Scientist: The target is an ArnR1-like winged helix-turn-helix domain-containing protein from unclassified Candidatus Bathyarchaeota.

Target sequence: MREDIPISERVLQTLHNLCATAPDLARRSEELARFLQLDMAEVERILEEYGCEGYVECYTNAEGGKRFYLTGKGIIKVCALFT

Starting antibody Fv, numbered sequentially along each chain: VH: EVQLVQSGAEVKKPGDSLKISCKGSGYTFTDDDIGWVRQKPGKGLEWMGIIDPSFGGTRYSPSSLGQVSISVDKSISTAYLQWSSLKASDTAMYYCARLEKLPNDLGNGRYIAYWGQGTLVTVSS VL: QSVLTQPPSVSAAPGQKVTISCSGSNSKFGSLAVSWYQQLPETAPKLLIYENNKRPSGIPDRFSGSKSGTSATLGITGLQTGDEADYYCGTAVSFSNRPVFGTGTKVTVL

Folding the sequences together gives this model.
């Protein structure tokens, strides 16, 4: 299942599977990179591009580091991929 | 009535620190994001960054990242823009802005519903 | 680096109509909501139009907005001397996009 799915879609599915669907449930780029076994810079690049399309939001907290979560548009996109 | 009241004009020298403020009233401060917009003398409007006042999460424009700090004190409904070391090129009018979510945008797009009156910062030797 | 191009200036006599274009070269402009802001001389900007064509309360209906493809337009009918100002378009802002303002248009009332 994992290698046949485009890498960018696996990133979105991981956010959904981790319930990263609100600002307080946002996931760190480091955590996502470890979970996906991908380079952190690559994960951030993919998520920033999805951000440009309105599928995710990204913020930096006071301690630094980027956090990502799905928008409503992003949830719909992930659900479309499942079916 | 929604109001954003900013701190007064500042005259500073290069290297000085500065923290300017924006106090919101007439709404629940944590309901909407706060943005900062810069306008250099005789120039157009430029985004600096935004902050979610309930959570403290920020996002900066590329030109502002690492140059300024955006923060809030939600107990007094106030947002801040702060420099550790001002440059002459920081001379500008600085506006705070209350952002409202677009009602039909599942991507959480916002627009500036209300503007503060502006804080003029002049940095010269 | 996105740019929203506006004409630098437009002018017309009182009572006439002016239109101000706002053009994006980025392919994503077509999916972004556009707002319009009026900046009267020596004042802060004010919201005129949000979500392409919606007027907030207190904005007279002689201000209108539209968006088609890669271009947005602000229309001002019944031009008044009090409309002499700078006008800026702007894209929707989020925690994941890079919002931009247009280059600005000065409206002169002849």
């Amino acid at each position: 299942m994992r290698e046949d799915i485009p890498i960018s879609e696996r990133v979105l599915q991981t956010l959904h599977n981790l319930c990263a669907t609100a600002p307080d449930l946002a996931r760190r780029s480091e955590e996502l990179a470890r979970f996906l076994q991908l380079d952190m810079a690559e994960v951030e690049r993919i998520l920033e591009e999805y951000g440009c399309e309105g599928y995710v939001e990204c913020y930096t907290n006071a301690e630094g580091g980027k956090r990502f979560y799905l928008t409503g548009k992003g949830i719909i996109k992930v659900c479309a991929l499942f079916t | 009535e929604v109001q954003l009241v900013q701190s007064g004009a500042e005259v500073k020298k290069p290297g000085d620190s500065l923290k300017i403020s924006c106090k919101g009233s007439g709404y629940t401060f944590t309901d909407d994001d706060i943005g900062w917009v810069r306008q250099k003398p005789g120039k157009g409007l430029e985004w600096m960054g935004i902050i979610d006042p309930s959570f403290g999460g920020t996002r900066y424009s590329p030109s502002s990242l690492g140059q300024v700090s955006i923060s809030v004190d939600k107990s007094i409904s106030t947002a801040y823009l702060q420099w550790s070391s001002l440059k002459a090129s920081d001379t500008a009018m600085y506006y705070c802005a209350r952002l409202e979510k677009l009602p039909n945008d599942l991507g959480n797009g916002r627009y500036i519903a209300y503007w503060g009156q502006g804080t003029l910062v002049t940095v010269s030797s | 680096q996105s740019v929203l191009t506006q004409p630098p200036s437009v002018s017309a006599a009182p009572g006439q109509k002016v239109t101000i274009s706002c053009s994006g070269s980025n392919s994503k402009f077509g999916s972004l909501a556009v707002s319009w802001y009026q900046q009267l001389p020596e004042t802060a900007p004010k919201l005129l139009i949000y979500e392409n064509n919606k007027r907030p309360s207190g904005i007279p209906d002689r201000f209108s907005g539209s968006k088609s493809g890669t271009s947005a337009t602000l229309g001002i009918t019944g031009l008044q001397t009090g409309d002499e100002a700078d006008y800026y378009c702007g894209t929707a802002v989020s925690f994941s996009n890079r919002p931009v303002f247009g280059t600005g248009t000065k409206v002169t009332v002849l």

Colleague: Nothing here is measured; all structures and effects on binding are a model's predictions.

Scientist: Is the variant with VH Leu106Ile and VL Ser96Asn worth pursuing for binding?

Colleague: No, it is predicted to bind far worse. In the starting design, VH Leu106 in CDR-H3 makes backbone hydrogen bonds with the target's Gly72 and Lys73, while VL Ser96 in CDR-L3 bonds to the backbone of target Val56. The variant has no reliable pose, and either replacement could be responsible.

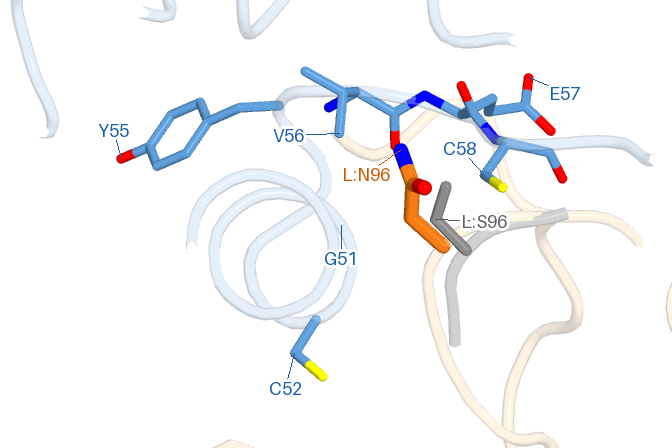
VL Ser96Asn overlaid on the earlier pose near target Gly51, Val56 and Glu57, with the old side chain gray, the new one orange and the target blue. In every panel, a dashed line is a polar contact in that particular model; some don't hold up in repeat predictions, and the text doesn't count them.

Scientist: Is VH Phe55Leu with VH Leu106Ile an upgrade over the starting design?

Colleague: No, it's a large predicted downgrade. VH Phe55, in CDR-H2, rests against target Pro23, Asp24 and Tyr59, and no convincing complex emerges after the change. Both variants share VH Leu106Ile, but neither tests it alone.

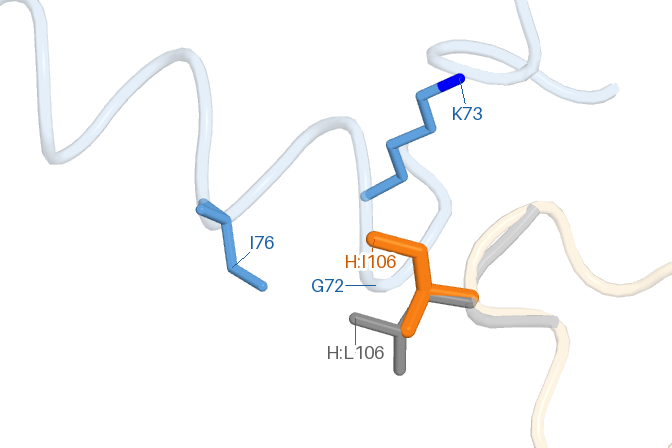
VH Leu106Ile beside target Gly72, Lys73 and Ile76.

Scientist: Do VH Asp52His and VL Ser96Asn bring about stronger binding?

Colleague: Yes, stronger binding is predicted, making this the best design so far. VL Asn96 still lies against target Gly51 and Glu57, but adds contact with Cys58 and bonds to that backbone instead of Val56's. The longer amide may suit this strand better. VH position 52 has no stable contact before or after, though losing a negative charge near an acidic surface could also help.

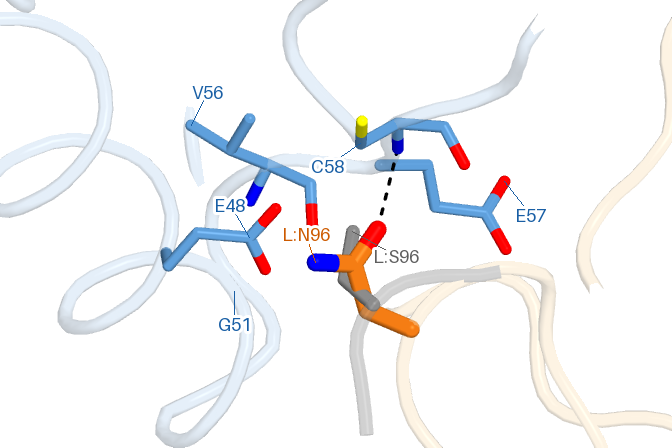
VL Ser96Asn among target Glu48, Gly51, Val56, Glu57 and Cys58.

Scientist: Which way does binding move on adding VH Gly56Ile, VL Lys28Arg, VL Phe95Ser and VL Asn97Pro?

Colleague: Downward: predicted binding deteriorates. VL Ser95 bonds to the target's Cys58 backbone but lacks the ring that lay against Tyr59. VL Arg28 pairs with target Glu49 rather than Glu53, VL Pro97 leans on Cys52, and VH Ile56 finds no lasting contact. VH Arg59 also loses its salt bridge to target Glu48. The lost ring and bridge plausibly outweigh the gains.

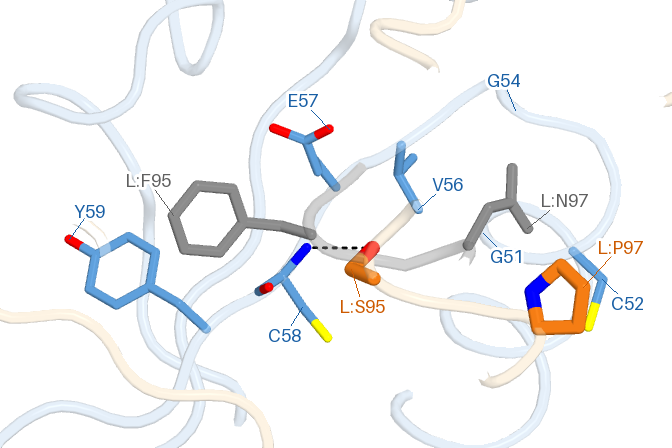
VL Phe95Ser and VL Asn97Pro near target Cys52, Glu57, Cys58 and Tyr59.

Scientist: True or false: VH Phe55Leu with VH Gly56Ser would outperform the best design so far.

Colleague: True, it is expected to, and both carry forward. In the preceding design, VH Phe55 reaches only target Pro23; leucine reaches Asp24 and Tyr59 too, perhaps fitting more easily than a rigid ring. VH Ser56 merely grazes target Thr60 to Ala62. Elsewhere, VH His52 meets target Pro23, VH Leu106 reaches Ile76, and VL Phe95 gains a backbone bond with Cys58, although some packing on Glu57 goes. The two replacements can't be credited separately.

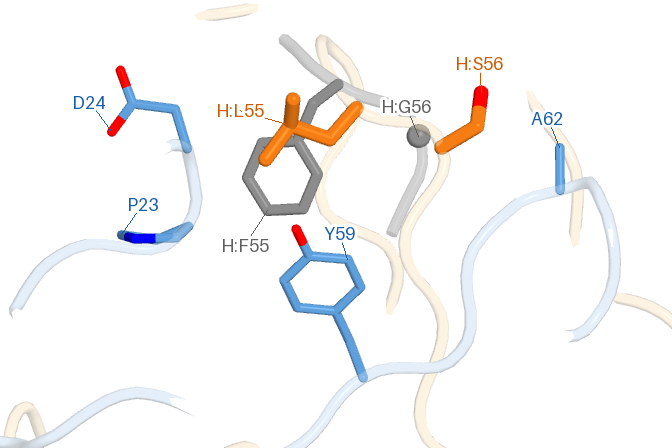
VH Phe55Leu and VH Gly56Ser near target Pro23, Asp24, Tyr59 and Ala62.

Scientist: If the binder carried VH Ser56Lys and VL Arg98Lys, would binding get stronger?

Colleague: No, it would weaken sharply in the model. VH Lys56 only skims the target, as serine did. VL Lys98 loses arginine's hydrogen bond to the target's Cys52 backbone, though VL Lys28 picks one up. The recently gained Ile76 contact and Cys58 backbone bond also disappear, but these modest shifts don't fully explain the drop.

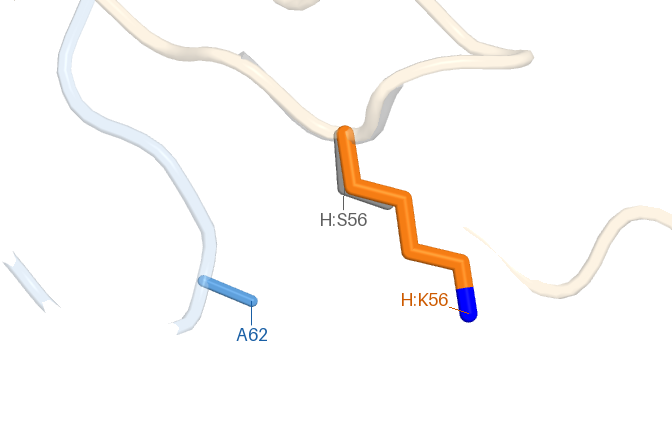
VH Ser56Lys beside target Ala62.

Scientist: Is the variant with VH Leu55Tyr, VH Leu106Gln, VH Asn108Leu and VL Phe95Lys worth pursuing?

Colleague: No, its predicted binding is far worse, with no trustworthy pose. It enlarges one hydrophobic contact residue and makes two others polar or charged. It also removes the amide of VH Asn108, a residue that bonds to the target's Gly72 backbone. Any of these could hurt.

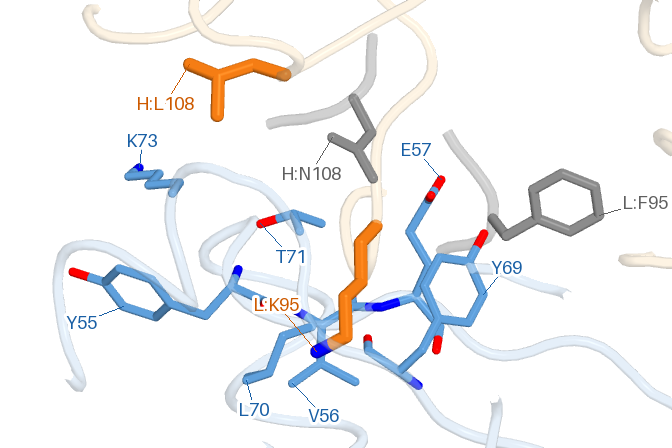
VL Phe95Lys and VH Asn108Leu overlaid on the earlier pose near target Glu57, Tyr69, Thr71 and Lys73.

Scientist: Is VL Ser94Asn with VL Phe95Lys an upgrade?

Colleague: No, it's a steep predicted downgrade, and the binder's placement becomes uncertain. VL Ser94 only brushes target Glu57, whereas VL Phe95 covers Glu57, Cys58 and Tyr59. Lysine might seem a good partner for glutamate, but it probably can't replace that broad, flat surface.

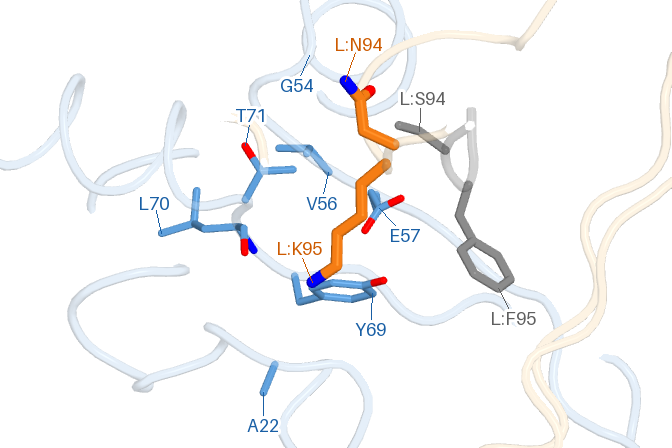
VL Phe95Lys and VL Ser94Asn overlaid on the earlier pose near target Val56, Glu57 and Tyr69.

Scientist: Do VH Leu55Phe and VH Arg110Leu bring about stronger binding?

Colleague: No, modelled binding weakens greatly, leaving no dependable pose. Phenylalanine at VH 55 was compatible with the starting complex, so suspicion falls more on VH Arg110Leu. It removes a salt bridge to target Glu57 and puts a hydrocarbon where that charge had its partner.

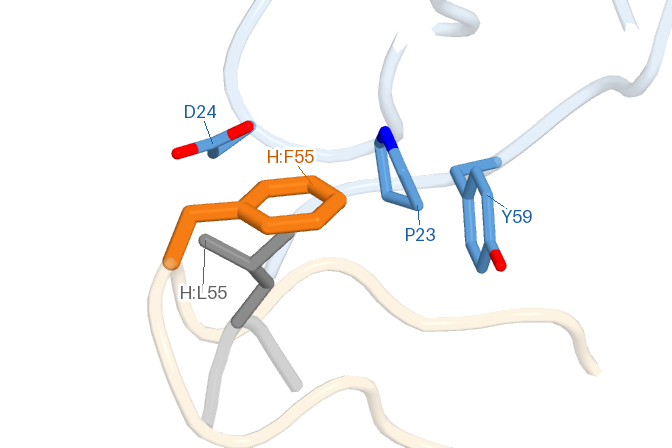
VH Leu55Phe beside target Pro23, Asp24 and Tyr59.

Scientist: Which way does binding go with VH Leu106Ile, VH Gly109Arg, VL Val93Ala and VL Arg98Pro?

Colleague: Upward: predicted binding improves, and this becomes the best design so far. VH Ile106 keeps both backbone bonds and packs against target Gly72 and Lys73, releasing Ile76. The other three new residues make no sustained contact, so any effect may come through loop shape or charge. VL Lys28 takes over bonding to the target's Cys52 backbone from VL Arg98, VL Asn96 gains a bond to Glu48, and VH Asn108 packs against Glu57. Two bonds to target Cys58 and VH Leu55's contact with Tyr59 are lost.

Scientist: So isoleucine at VH 106 isn't harmful in itself?

Colleague: Apparently its effect depends on the surrounding sequence, though nothing shows that it causes this gain.

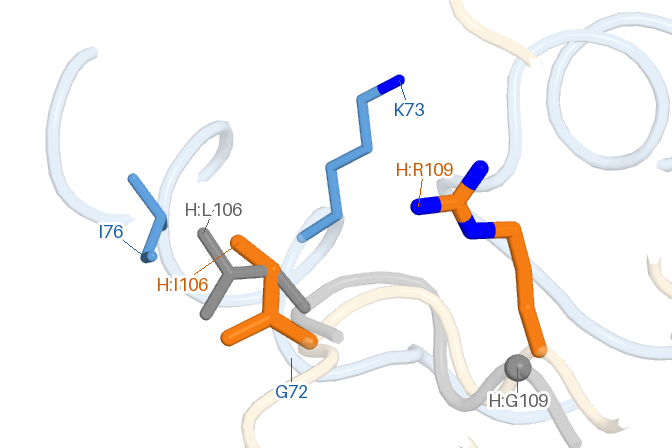
VH Leu106Ile and VH Gly109Arg, with target Gly72, Lys73 and Ile76.

Scientist: True or false: adding VH Gly107Tyr and VL Asn97Ser would outperform that design.

Colleague: False, it is predicted to fall far short, with no credible pose. VH Gly107 lies close to target Gly54, Thr71 and Lys73, where a ring may not fit. VL Asn97 bonds to the target's Gly51 backbone and touches Cys52, and serine may be too short for that.

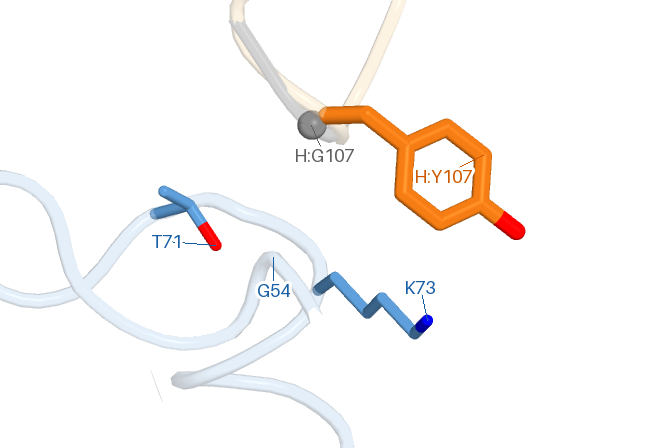
VH Gly107Tyr near target Gly54, Thr71 and Lys73.

Scientist: With VH Ile106Leu, VH Gly107Phe, VL Phe95Val and VL Asn97Gly, would binding get stronger?

Colleague: No, it is expected to weaken severely, and no clear pose remains. Leucine served at VH 106 earlier, making it the least suspicious. The others again put a ring at VH 107 and strip away CDR-L3 side chains that contact the target's Tyr59 and Cys52.

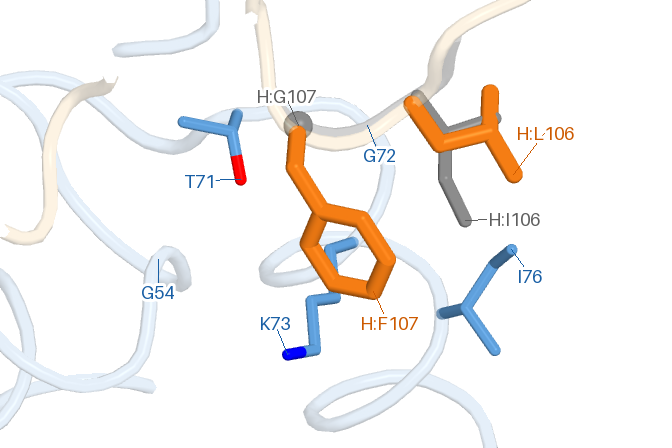
VH Ile106Leu and VH Gly107Phe overlaid on the earlier pose near target Gly54, Gly72, Lys73 and Ile76.

Scientist: Is the variant with VH Ile106Lys and VL Ser94Gly worth pursuing?

Colleague: No, predicted binding is much worse, without a settled pose. Lysine at VH 106 would bring a positive charge against the target's Lys73, and glycine at VL 94 could loosen the loop beside VL Phe95.

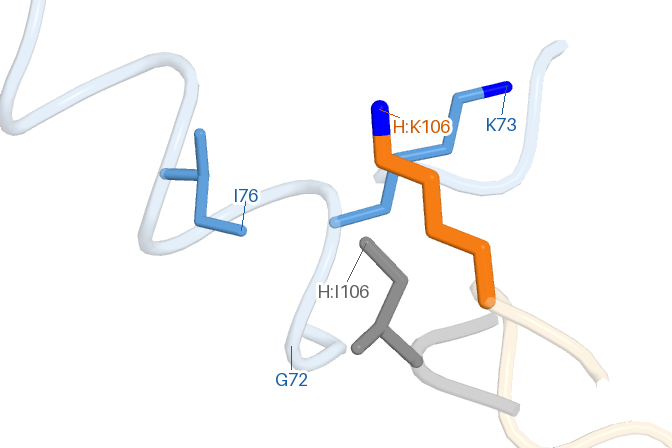
VH Ile106Lys overlaid on the earlier pose beside target Gly72, Lys73 and Ile76.

Scientist: Is VH His52Ile with VH Leu55Tyr an upgrade?

Colleague: No, it's a major predicted downgrade. Both original residues rest on target Pro23, and VH Leu55 also meets Asp24. Changing them together may spoil the fit around that loop, but the model can't place the variant well enough to show how.

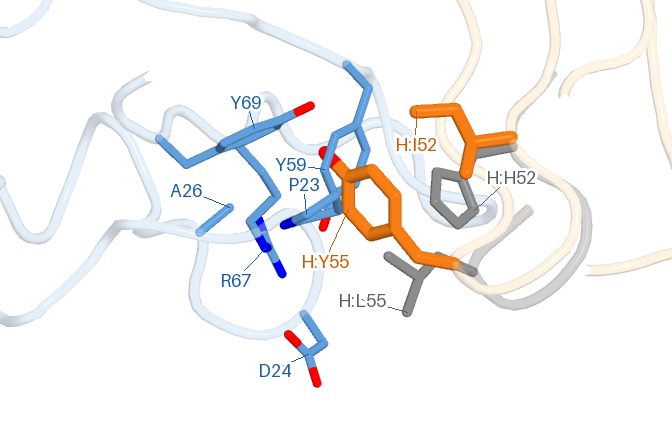
VH Leu55Tyr and VH His52Ile overlaid on the earlier pose near target Pro23, Asp24 and Tyr59.

Scientist: Do VH Gly57Lys and VH Ile106Ser bring about stronger binding?

Colleague: No, computed binding falls drastically and the pose is unresolved. Serine offers little surface to target Gly72 and Lys73. Lysine at VH 57, where glycine skirts target Tyr59 and Thr60, might disturb the neighbouring backbone pairing between VH Thr58 and target Thr60.

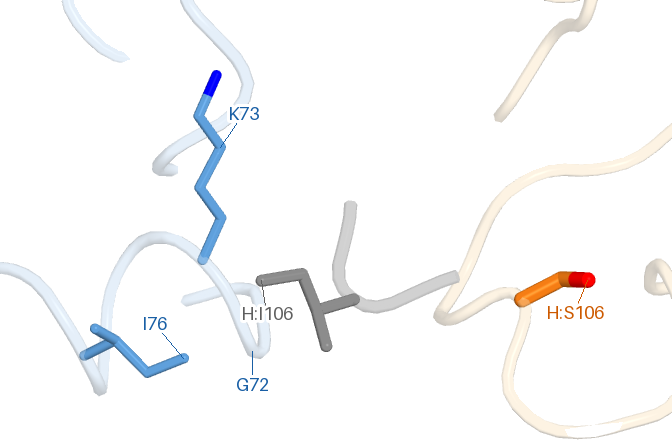
VH Ile106Ser overlaid on the earlier pose beside target Gly72, Lys73 and Ile76.

Scientist: What direction does binding take with VH Ser56Ala, VH Arg59Tyr, VH Ile106Glu and VH Arg110Gly?

Colleague: Steeply downward in the prediction, with no believable complex. The arginine replacements remove the salt bridges to target Glu48 and Glu57 together. Glutamate at VH 106 could in principle pair with target Lys73, but any benefit is hidden, as is the effect of the small change at VH 56.

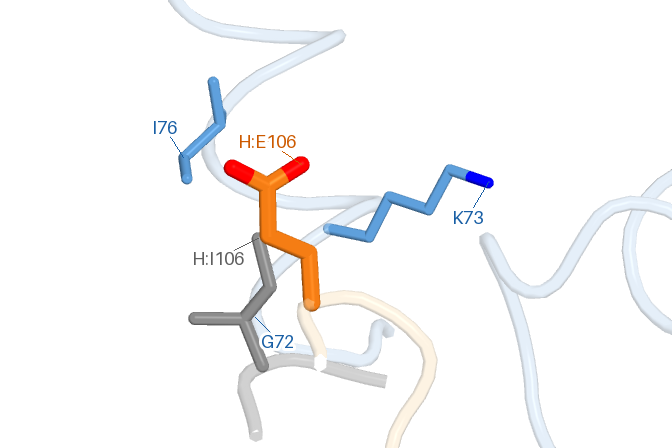
VH Ile106Glu beside target Gly72, Lys73 and Ile76.

Scientist: True or false: VH His52Phe, VH Asn108His, VL Ser94Asn and VL Phe95Thr would outperform the best design so far.

Colleague: False, they are predicted to underperform badly, though a pose remains. VH Phe52 contacts target Tyr59 instead of Pro23. VH His108 keeps the hydrogen bond to target Glu57 but stops packing against it, while VL Asn94 starts to. VL Thr95 bonds to target Glu57 and the Cys58 backbone but loses the ring's packing, and VL Asn96 releases Glu48. The new polar contacts seem a poor exchange.

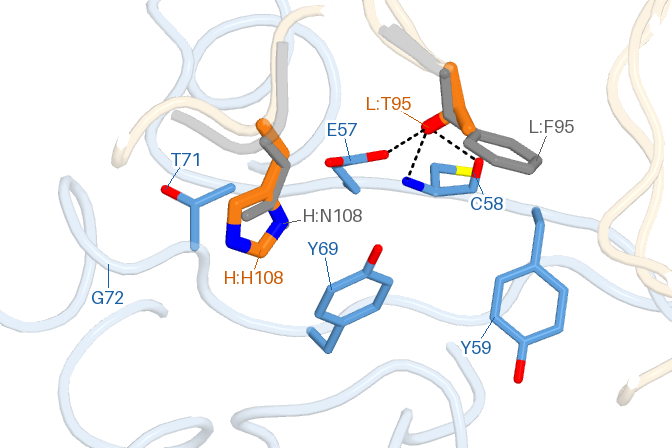
VH Asn108His and VL Phe95Thr near target Glu57, Cys58, Tyr59 and Thr71.

Scientist: If the binder carried VL Phe95Tyr and VL Asn97Asp, would binding get stronger?

Colleague: No, it would weaken markedly in the model, with no secure pose. Tyrosine keeps the ring but adds a hydroxyl that needs room and a partner. Aspartate can't donate the hydrogen bond that asparagine's amide can offer the target's Gly51 backbone, and it adds negative charge near an acidic surface. Either might suffice.

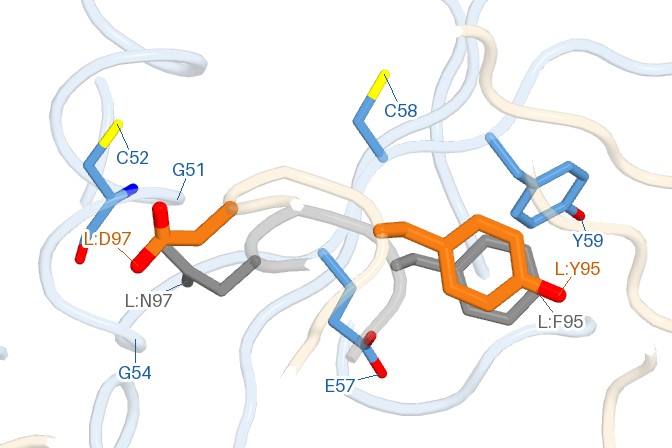
VL Phe95Tyr and VL Asn97Asp near target Gly51, Cys52, Glu57 and Tyr59.

Scientist: Which design is best overall?

Colleague: The one carrying VH Asp52His, Phe55Leu, Gly56Ser, Leu106Ile and Gly109Arg, with VL Val93Ala, Ser96Asn and Arg98Pro. It is predicted to bind far better than the start, and its modelled interface is well defined.

Its sequences are: VH: EVQLVQSGAEVKKPGDSLKISCKGSGYTFTDDDIGWVRQKPGKGLEWMGIIHPSLSGTRYSPSSLGQVSISVDKSISTAYLQWSSLKASDTAMYYCARLEKLPNDIGNRRYIAYWGQGTLVTVSS VL: QSVLTQPPSVSAAPGQKVTISCSGSNSKFGSLAVSWYQQLPETAPKLLIYENNKRPSGIPDRFSGSKSGTSATLGITGLQTGDEADYYCGTAASFNNPPVFGTGTKVTVL

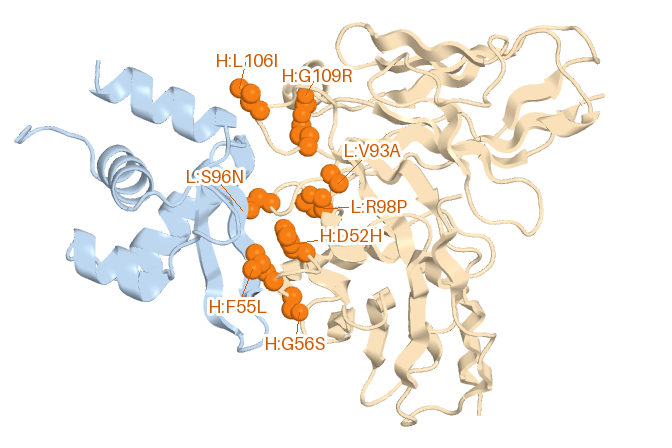
The whole final complex, with the target pale blue, the binder pale orange and side chains that differ from the start as orange spheres.

Scientist: What does this target want from a binder?

Colleague: The predictions favor arginines at VH 59 and VH 110 to pair with target Glu48 and Glu57. Along the target's strand, they favor phenylalanine at VL 95 against Glu57 and Tyr59, with VH Thr58 pairing its backbone with Thr60. Neutral amides suit VL 96, VL 97 and VH 108, bonding to target Glu48, Glu57 and the backbones of Gly51 and Cys58. Aliphatic side chains fit at the flanks: isoleucine or leucine at VH 106 against target Gly72 and Lys73, and leucine at VH 55, alongside VH His52, against Pro23.

They disfavor losing those arginines or VL Phe95, polar or charged residues at VH 106, rings at VH 107, and replacing VL Asn97. Every variant combines replacements, so these preferences are inferences, and a replacement that fares poorly in one combination can still belong in another.